The target is a putative pterin-4-alpha-carbinolamine dehydratase from Paenibacillaceae, with this sequence: MNREALLSNAELEEELKSLQGWKVEEGKRIVKSYLFPTFPDAVAFVNRVAETAEAMNHHPFISIDYRRVTLRLTTWNSGGLTQLDIDSAKAYDGWSINEKENVNENEKVKENE
The binder is a 68-residue minibinder, and its starting sequence is: YGRITLFFGDDPDDDDLLEALQKLLAFRDAILKSGDGDEEALKQADSLYTIFLRIYRKRKERKEKEKS

Co-folded model of the target and the binder:
């Protein structure tokens, strides 16, 4: 299948099973909001998104609202969702996990044992 | 402040990238004026502007070569 060919509804549903927190909007784009521990972390994530989008030559719509980043993906030339959108979503989730995990690792609780 | 919306699309043209650069400058300026001026946030906003500027310049240079 051409990576720029529109995904069928069945293909989309299958791909969304492997994606956490991505929702279909208006049947033609996917959207996810990420919440970061601090505002600088949110902006740092967007730096990574911008670099990845340029490398893939496929760019999301990006919104920053303080500590919250919202990404929307669609393939404008195809008029809907394609494998490029799915591949992009997977790459962006990878960056978000790295930013979140660093904060959580420092807060282990030992005393209840 | 601290709010920005960037539109990129699949193959942004020069006007889209210039608009993004203008928004990023306003974004940094809003962080400075808010008094919430986290030095790290300003650093990241400056970095983001630099990335978009590099994208703009790279695409302009590619278009100039295609004309020759």
């Amino acid at each position: 299948m051409n990576r720029e060919a529109l995904l069928s509804n069945a293909e989309l549903e299958e791909e969304l099973k492997s994606l956490q927190g991505w929702k279909v909007e208006e049947g033609k784009r996917i959207v996810k909001s990420y919440l970061f521990p601090t505002f600088p972390d949110a902006v740092a994530f967007v730096n990574r998104v911008a670099e990845t989008a340029e490398a893939m030559n496929h760019h999301p719509f990006i919104s920053i609202d303080y500590r919250r980043v919202t990404l929307r993906l669609t393939t404008w030339n195809s008029g809907g969702l394609t494998q490029l959108d799915i591949d992009s979503a997977k790459a962006y989730d990878g960056w978000s996990i790295n930013e979140k995990e660093n904060v959580n690792e420092n807060e282990k609780v030992k005393e209840n044992e | 402040y601290g709010r920005i919306t960037l539109f990129f699309g699949d193959d942004p043209d020069d006007d889209d990238l210039l608009e993004a650069l203008q928004k990023l400058l306003a974004f940094r300026d809003a962080i400075l004026k808010s008094g919430d001026g986290d030095e790290e946030a300003l650093k990241q906003a400056d970095s983001l502007y630099t990335i978009f500027l590099r994208i703009y310049r790279k695409r302009k240079e590619r278009k100039e070569k295609e004309k020759s």
Everything below, structures and binding effects alike, is computed; none of it has been measured.

For binding to the target, is the p.Asp10Tyr variant an upgrade or a downgrade? The baseline, meaning the best design so far, is the starting sequence. Its Asp10 sits in a loop, where its side chain hydrogen-bonds to the target's His58 and to the backbone of the target's Trp76.

A downgrade, by a plain margin, according to the prediction. The model finds no reliable placement for Tyr10, so its new contacts can't be read. A likely reason is that a bulky aromatic ring replaces a small, charged hydrogen-bonding group. The baseline stays as it is.

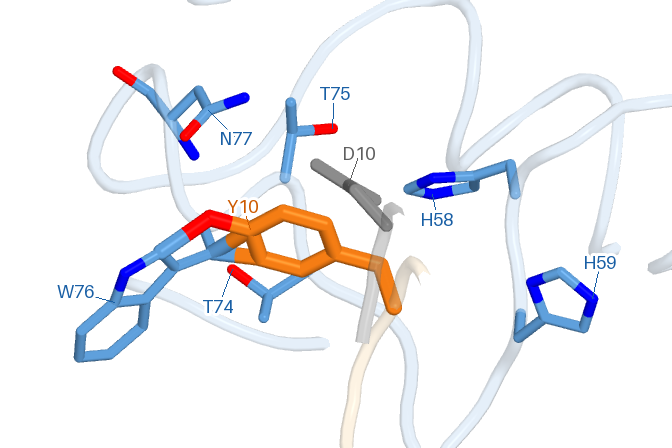
The edit p.Asp10Tyr, old side chain gray and new one orange, with target residues including His58, His59, Trp76 and Asn77 in blue. Here and below, any dashes link polar atoms that lie close in one sampled model; the text follows the consensus of the predictions, so the two can differ.

Suppose p.Ile4Val, p.Asp10Gln and p.Glu40Tyr were introduced into the binder together. What would happen to its binding? Ile4, on the binder's strand, pairs backbone to backbone with the target's Ile64 and also packs against it. Asp10 makes the loop hydrogen bonds just described, and Glu40, on the second helix, rests on the target's Pro40.

It would probably weaken, and by a lot. None of the three new side chains gets a trustworthy position. Gln10 is polar but lacks Asp's charge, which may contribute; the three edits can't be separated. The baseline is unchanged.

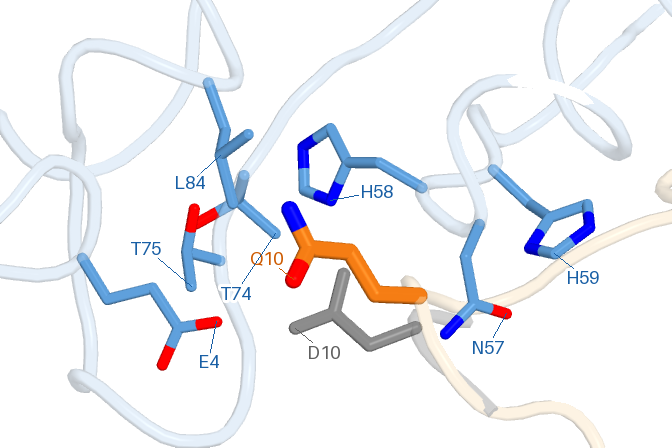
The edit p.Asp10Gln, laid onto the earlier design's pose, near target residues including His58, His59 and Thr75.

Would you expect p.Leu6Met to destabilise the binder–target complex? Leu6 is on the same strand, and its listed contact is a backbone-to-backbone hydrogen bond with the target's Ile62.

Yes, the complex is expected to be strongly destabilised. The candidate's pose is too uncertain to show what Met6 touches. Both side chains are greasy and a backbone bond doesn't depend directly on the side chain, so the contacts don't explain the size of this drop. The baseline stands.

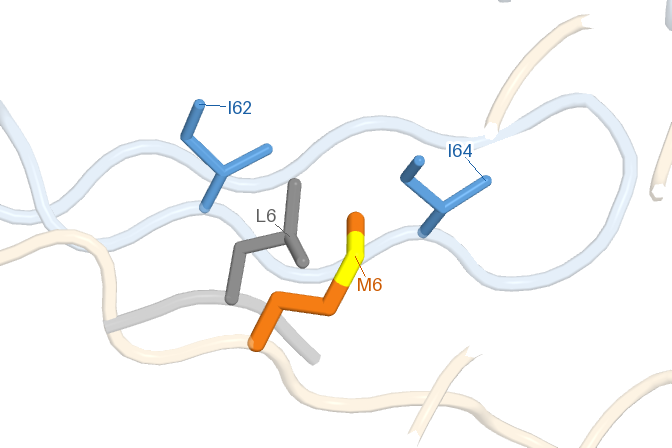
The edit p.Leu6Met beside the target's Ile62 and Ile64.

How would you characterise the impact of p.Gly2Arg, p.Phe7Val and p.Leu48Phe on the bound state? Gly2 shares a backbone-to-backbone hydrogen bond with the target's Tyr66. Phe7 packs on the target's Phe61. Leu48, on the second helix, packs on the target's Val46 and Asn47, and its backbone hydrogen-bonds to Asn47.

The bound state is predicted to be heavily destabilised. No dependable contacts emerge for the new residues. One possible factor is that Val7 offers no aromatic ring to Phe61, but blame can't be divided among the three. The baseline is kept.

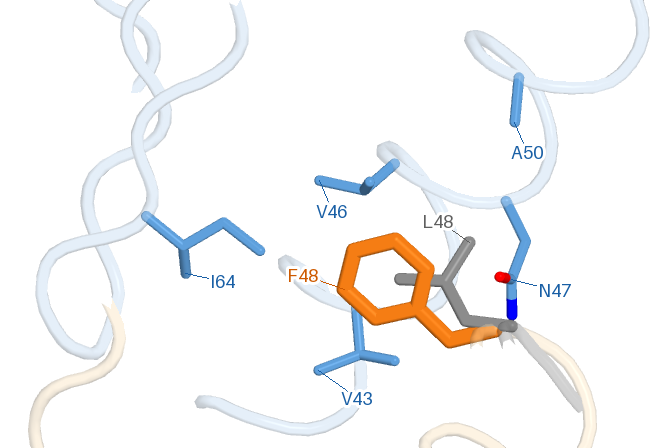
The edit p.Leu48Phe among target residues Val43, Val46, Asn47, Ala50 and Ile64.

Judge the variant carrying p.Ala45Leu, p.Leu48Ile and p.Arg59Leu: does binding to the target drop? Ala45 makes only slight contact with the target's Val43. Leu48 holds the Val46 and Asn47 contacts seen above, and Arg59, near the end of the second helix, lightly touches the target's Asn57 and His59.

Yes, the prediction is a steep drop. The new side chains can't be placed with confidence. Arg59Leu removes a positive charge from a region near the target's Glu54, which may hurt, though the other two edits could matter as much. The baseline remains.

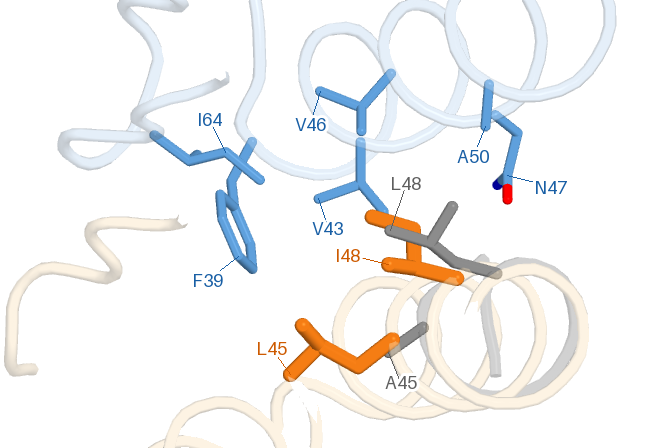
The edits p.Leu48Ile and p.Ala45Leu, with target residues including Phe39, Val43, Val46 and Asn47.

Is binding gained or reduced with p.Ala41Val? Ala41 lies on the second helix, packed against the target's Phe39 and Pro40.

Reduced, and the predicted loss is large. The model leaves Val41 without a settled position. Since this is the only edit, the loss belongs to it: Val is bulkier than Ala, and there may be little spare room beside Phe39 and Pro40. The baseline carries on unaltered.

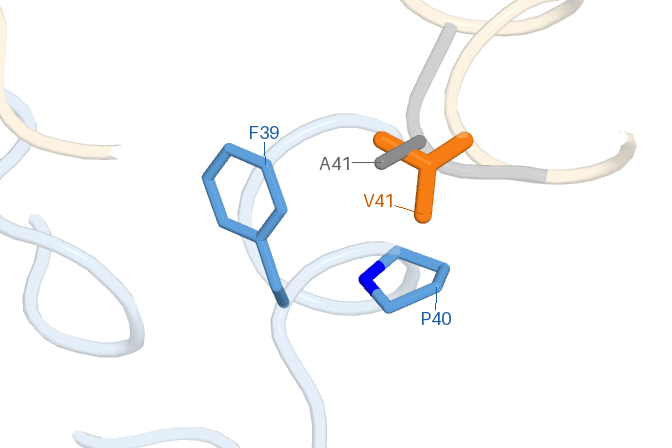
The edit p.Ala41Val facing the target's Phe39 and Pro40.

For binding to the target, is the p.Ile4Gln variant an upgrade or a downgrade? Here Ile4 is edited alone. In the baseline it combines backbone pairing with greasy packing, both on the target's Ile64.

A downgrade, and a severe one in the prediction. Gln4's contacts are left unresolved. The likely reason is polarity: Gln puts an amide where Ile offers a hydrocarbon surface to another Ile. The baseline holds.

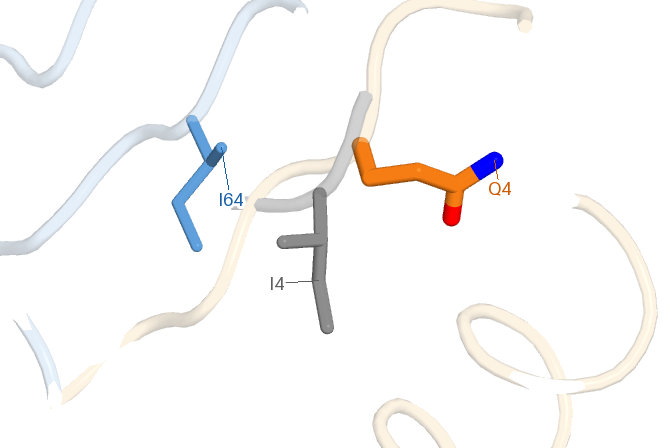
The edit p.Ile4Gln beside the target's Ile64.

Suppose p.Pro12Gln, p.Ile55Leu and p.Arg59Lys were introduced together. What would happen to binding? Pro12, in the loop, has no lasting contact with the target. Ile55 packs on the target's Glu54, and Arg59 grazes the target's Asn57 and His59.

It would probably weaken greatly. The candidate's interface is not predicted clearly enough to list new contacts. Leu55 stays greasy and Lys59 stays positive, so simple chemistry doesn't explain the result, nor can one edit be singled out. The baseline is retained.

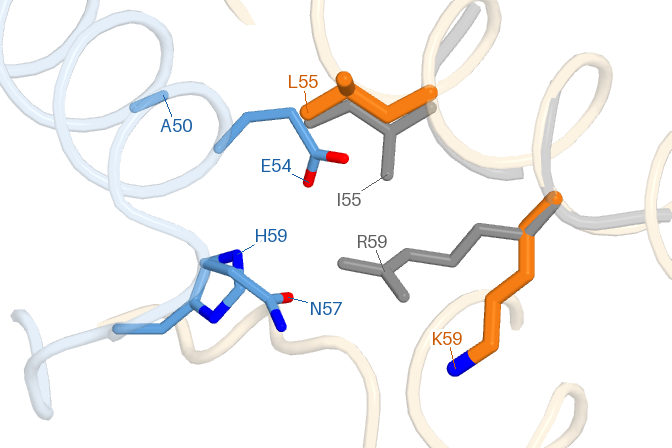
The edits p.Ile55Leu and p.Arg59Lys, laid onto the earlier design's pose, near the target's Ala50, Glu54, Asn57 and His59.

Would you expect p.Phe8Ala, p.Ala41Arg and p.Ile51Val to destabilise the binder–target complex? Phe8, in the loop, packs on the target's His59. Ala41 sits against the target's Phe39 and Pro40, and Ile51, further along the same helix, packs on the target's Asn47, Ala50 and Glu51.

Yes, the complex is plainly destabilised in the prediction. Where the new side chains go is unclear. Arg41 is long and charged where a small greasy residue fits, a plausible contributor, while Ala8 and Val51 both give up bulk. The baseline doesn't move.

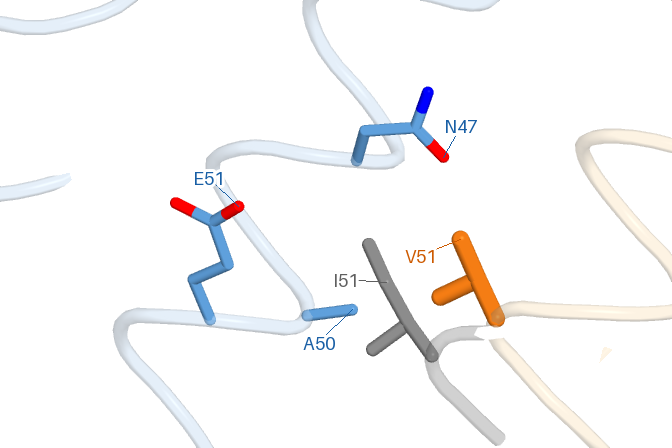
The edit p.Ile51Val beside the target's Asn47, Ala50 and Glu51.

How would you characterise the impact of p.Asp10Ser on the bound state? Asp10 is again edited alone, with its side chain bonded to the target's His58 and to the backbone of Trp76.

The bound state is predicted to be destabilised, by a plain margin. Ser10 has no dependable modelled contacts. It can still hydrogen-bond, but it is shorter and uncharged, so the loss of Asp's negative charge is a reasonable suspect. The baseline keeps Asp10.

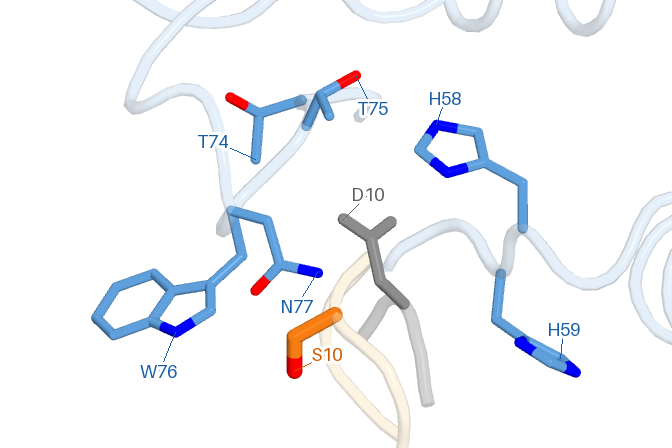
The edit p.Asp10Ser, with target residues including His58, His59, Trp76 and Asn77.

Judge the variant with p.Leu6Ile, p.Phe8His and p.Ile51Pro: does binding to the target drop? Leu6 pairs through its backbone with the target's Ile62, Phe8 packs on the target's His59, and Ile51 covers the target's Asn47, Ala50 and Glu51 from the second helix.

Yes, it is expected to drop sharply. No convincing pose shows the replacements at work. Pro tends to break helices, so p.Ile51Pro is a natural suspect, though the candidate doesn't isolate it. The baseline persists.

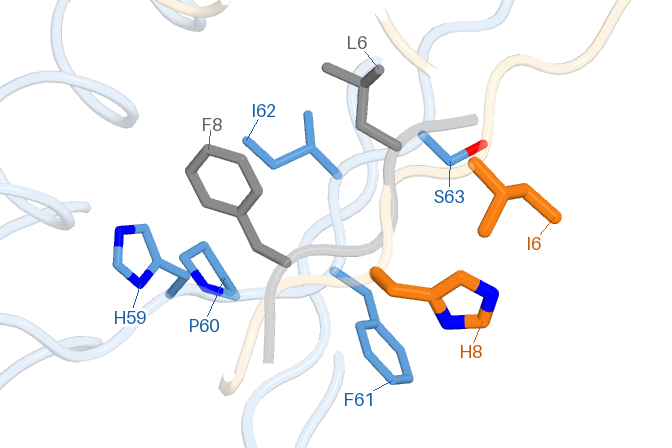
The edits p.Phe8His and p.Leu6Ile near target residues His59 through Ser63.

Is binding gained or reduced with p.Phe7Ile, p.Phe8Met and p.Leu48Phe? Phe7 packs on the target's Phe61 and Phe8 on the target's His59, while Leu48 packs on the target's Val46 and Asn47.

Reduced, again with a large predicted loss. The new contacts stay undefined. Two aromatic rings leave the loop and one arrives on the helix, which may upset both patches, but the shares are unknown. The baseline is still the starting sequence.

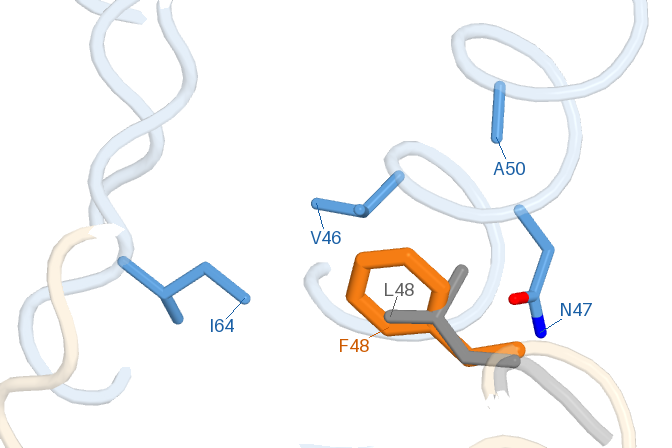
The edit p.Leu48Phe with the target's Val46, Asn47, Ala50 and Ile64.

For binding to the target, is the variant with p.Asp14Met, p.Ser47Glu and p.Ile55Met an upgrade or a downgrade? Asp14, on the first helix, has no steady target contact. Ser47, on the second, hydrogen-bonds to the target's Asn47, and Ile55 packs on the target's Glu54.

An upgrade, and a large one in the prediction. Glu47 keeps the hydrogen bond to the target's Asn47, packs on it too, and adds a salt bridge with the target's Arg48, despite sitting close to the like-charged Glu51. Met55 still packs on Glu54, and Met14 still touches nothing steadily. Asp10 trades its bond to His58 for a backbone-to-backbone one with the target's His59. The new salt bridge is the clearest likely reason, though the edits aren't tested apart. All three carry forward into the new baseline.

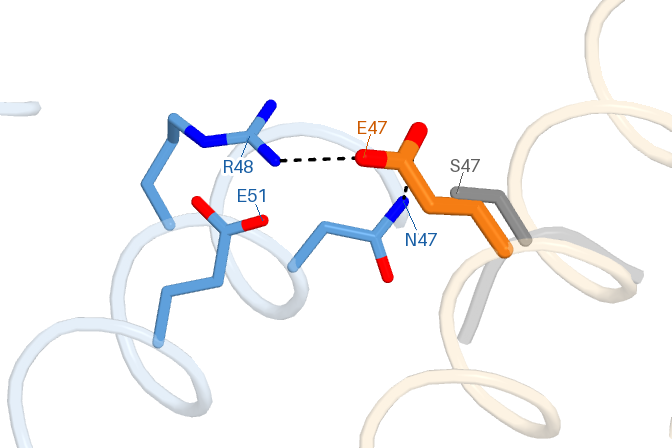
The edit p.Ser47Glu beside the target's Asn47, Arg48 and Glu51.

Suppose p.Leu6Ile, p.Phe7Asp and p.Ile51Leu were introduced into this new baseline. What would happen to its binding? Leu6 pairs with the target's Ile62, Phe7 packs on the target's Phe61, and Ile51 packs on the target's Asn47, Ala50 and Glu51.

It would probably weaken, by a plain margin. Ile6 keeps its backbone bond and Asp7 still packs on Phe61, but Leu51 loses Asn47, and Glu47 loses its hydrogen bond to that same residue. Phe52 gains packing on Ala50. A charged Asp is likely a poorer partner for Phe61 than an aromatic ring, though the edits act together. The baseline keeps its three gains.

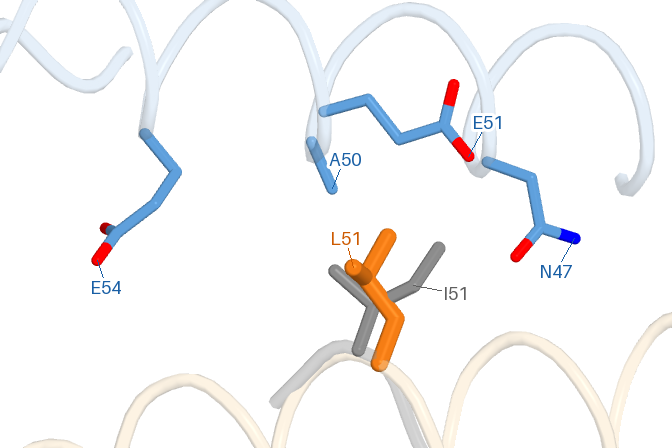
The edit p.Ile51Leu near the target's Asn47, Ala50, Glu51 and Glu54.

Would you expect p.Leu6Ala, p.Ala45Tyr and p.Met55Gln to destabilise the binder–target complex? Leu6 holds its backbone bond to the target's Ile62, Ala45 lightly touches the target's Val43, and Met55 packs on the target's Glu54.

Yes, severe destabilisation is predicted. The new side chains have no reliable placement. Ala6 loses greasy bulk and Tyr45 adds a large ring, and either might matter; the candidate doesn't say which. The baseline is untouched.

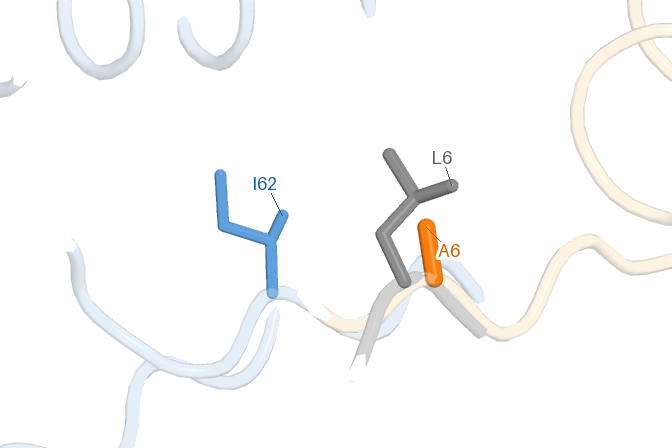
The edit p.Leu6Ala beside the target's Ile62.

How would you characterise the impact of p.Tyr1Lys, p.Phe8Tyr and p.Glu40Thr on the bound state? Tyr1 has no steady target contact, Phe8 packs on the target's His59, and Glu40 rests on the target's Pro40.

The bound state is predicted to be essentially unaltered. Lys1 also lacks a steady contact, Tyr8 only brushes the target's His59, Pro60 and Phe61, and Thr40 still packs on Pro40. Tyr keeps Phe's aromatic ring, which may be why position 8 tolerates it. With no gain, these edits aren't carried forward.

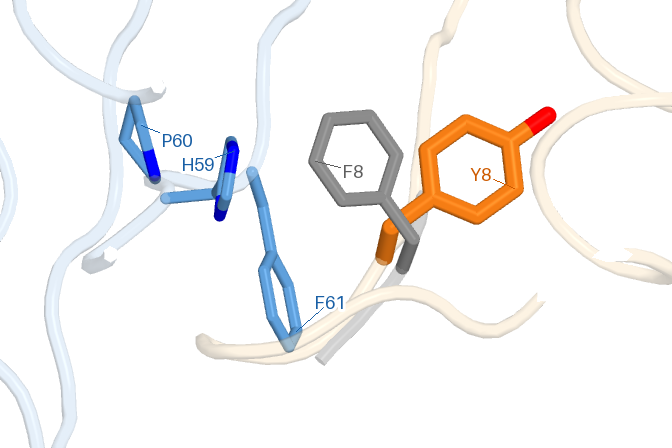
The edit p.Phe8Tyr near the target's His59, Pro60 and Phe61.

Judge the p.Leu48Ala variant: does binding to the target drop? Leu48 packs on the target's Val46 and Asn47, with a backbone hydrogen bond to Asn47.

Yes, it drops a long way in the prediction. Ala48 only skims Asn47. Nearby, Glu47 loses its hydrogen bond to Asn47, Ile51 its packing on Ala50, and Phe27 its packing on Ile64; new packing by Phe8 on Ile62 and Gln44 on Pro40 doesn't make up for it. Ala is probably just too small to fill Leu's place. The baseline keeps Leu48.

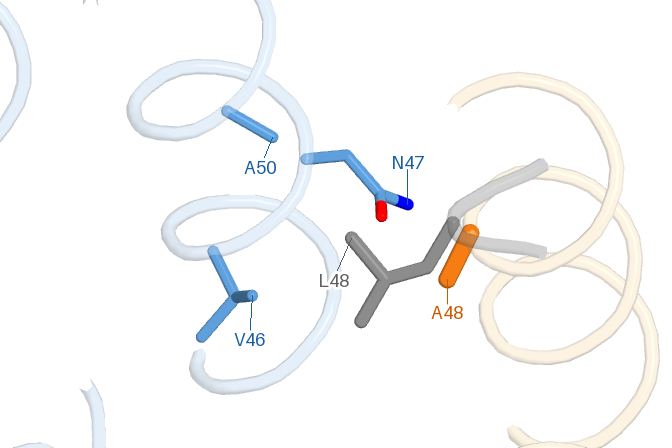
The edit p.Leu48Ala with the target's Val46, Asn47 and Ala50.

Is binding gained or reduced with p.Lys58Arg? Lys58, late in the second helix, makes slight contact with the target's Glu54.

Neither; the prediction is about level. Arg58 does form a salt bridge with Glu54, and Tyr1 gains packing on the target's Phe39, while Phe27 loses Ile64. Lys and Arg are both positive, so the swap may change little overall. The baseline keeps Lys58.

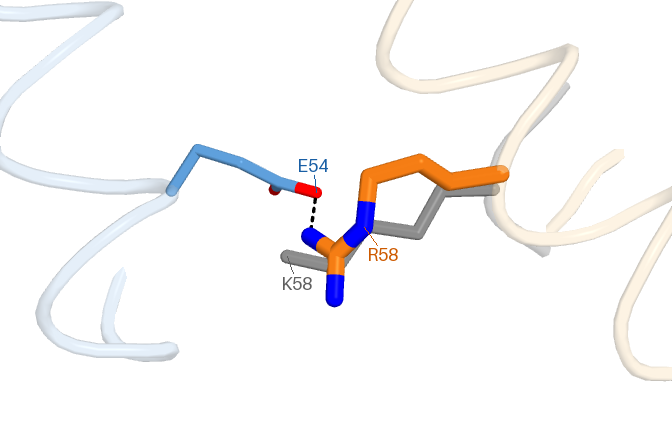
The edit p.Lys58Arg beside the target's Glu54.

For binding to the target, is the p.Arg3His variant an upgrade or a downgrade? Arg3, on the binder's strand, packs on the target's Asp65 and forms a salt bridge with it.

An upgrade, by a plain predicted margin. His3 still packs on Asp65 and replaces the salt bridge with a hydrogen bond. Elsewhere, Asp10 gains hydrogen bonds to the target's Asn77 and its backbone, and Tyr1 packs on Phe39, while Asp10's packing on His58 and Phe27's on Ile64 are lost. The added loop contacts may outweigh the lost salt bridge. His3 joins the baseline.

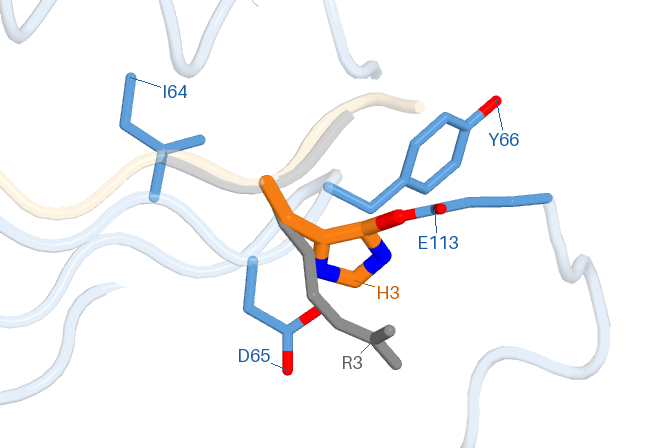
The edit p.Arg3His, with the target's Ile64, Asp65, Tyr66 and Glu113.

That baseline is the overall best, predicted to bind far better than the start. It combines p.Arg3His, p.Asp14Met, p.Ser47Glu and p.Ile55Met: YGHITLFFGDDPDMDDLLEALQKLLAFRDAILKSGDGDEEALKQADELYTIFLRMYRKRKERKEKEKS

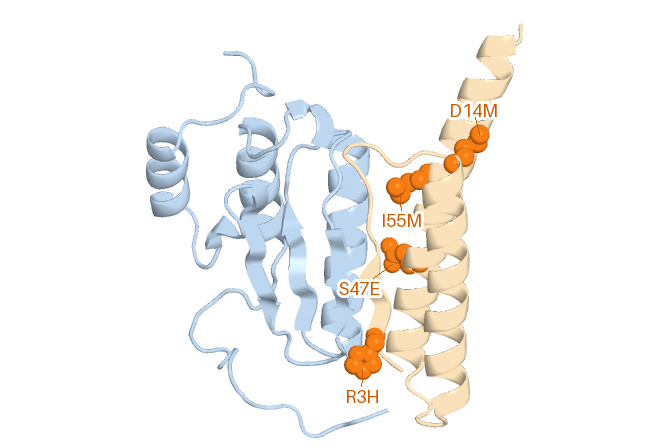
The whole final complex, target pale blue and binder pale orange, with the side chains that differ from the start as orange spheres.

What does this target want from a binder? Along the strand, the predictions favor greasy side chains at positions 4 and 6, beside the target's Ile64 and Ile62. Gln at 4 and Met at 6 each cost a lot alone. Position 3 favors a polar partner for Asp65, with His ahead of Arg.

In the loop, keep Asp at 10: Tyr and Ser each lose alone, and Gln loses in company. An aromatic residue at 7 suits Phe61, though its replacements were only tried alongside other edits. Position 8 seems to accept Tyr as well as Phe.

On the second helix, the predictions favor small Ala at 41 and Leu at 48; Val at 41 and Ala at 48 each fail badly alone. Ile at 51 looks worth keeping, with the same doubt about combined edits. Glu at 47 can reach the target's Arg48, and Met at 55 packs on Glu54, but their shares of the joint gain are unknown, as is that of Met14. Near Glu54, a positive residue at 58 fits, Lys or Arg alike.

Above all, the predictions advise against bulk at 41, polarity at 4, and loss of Asp's charge at 10.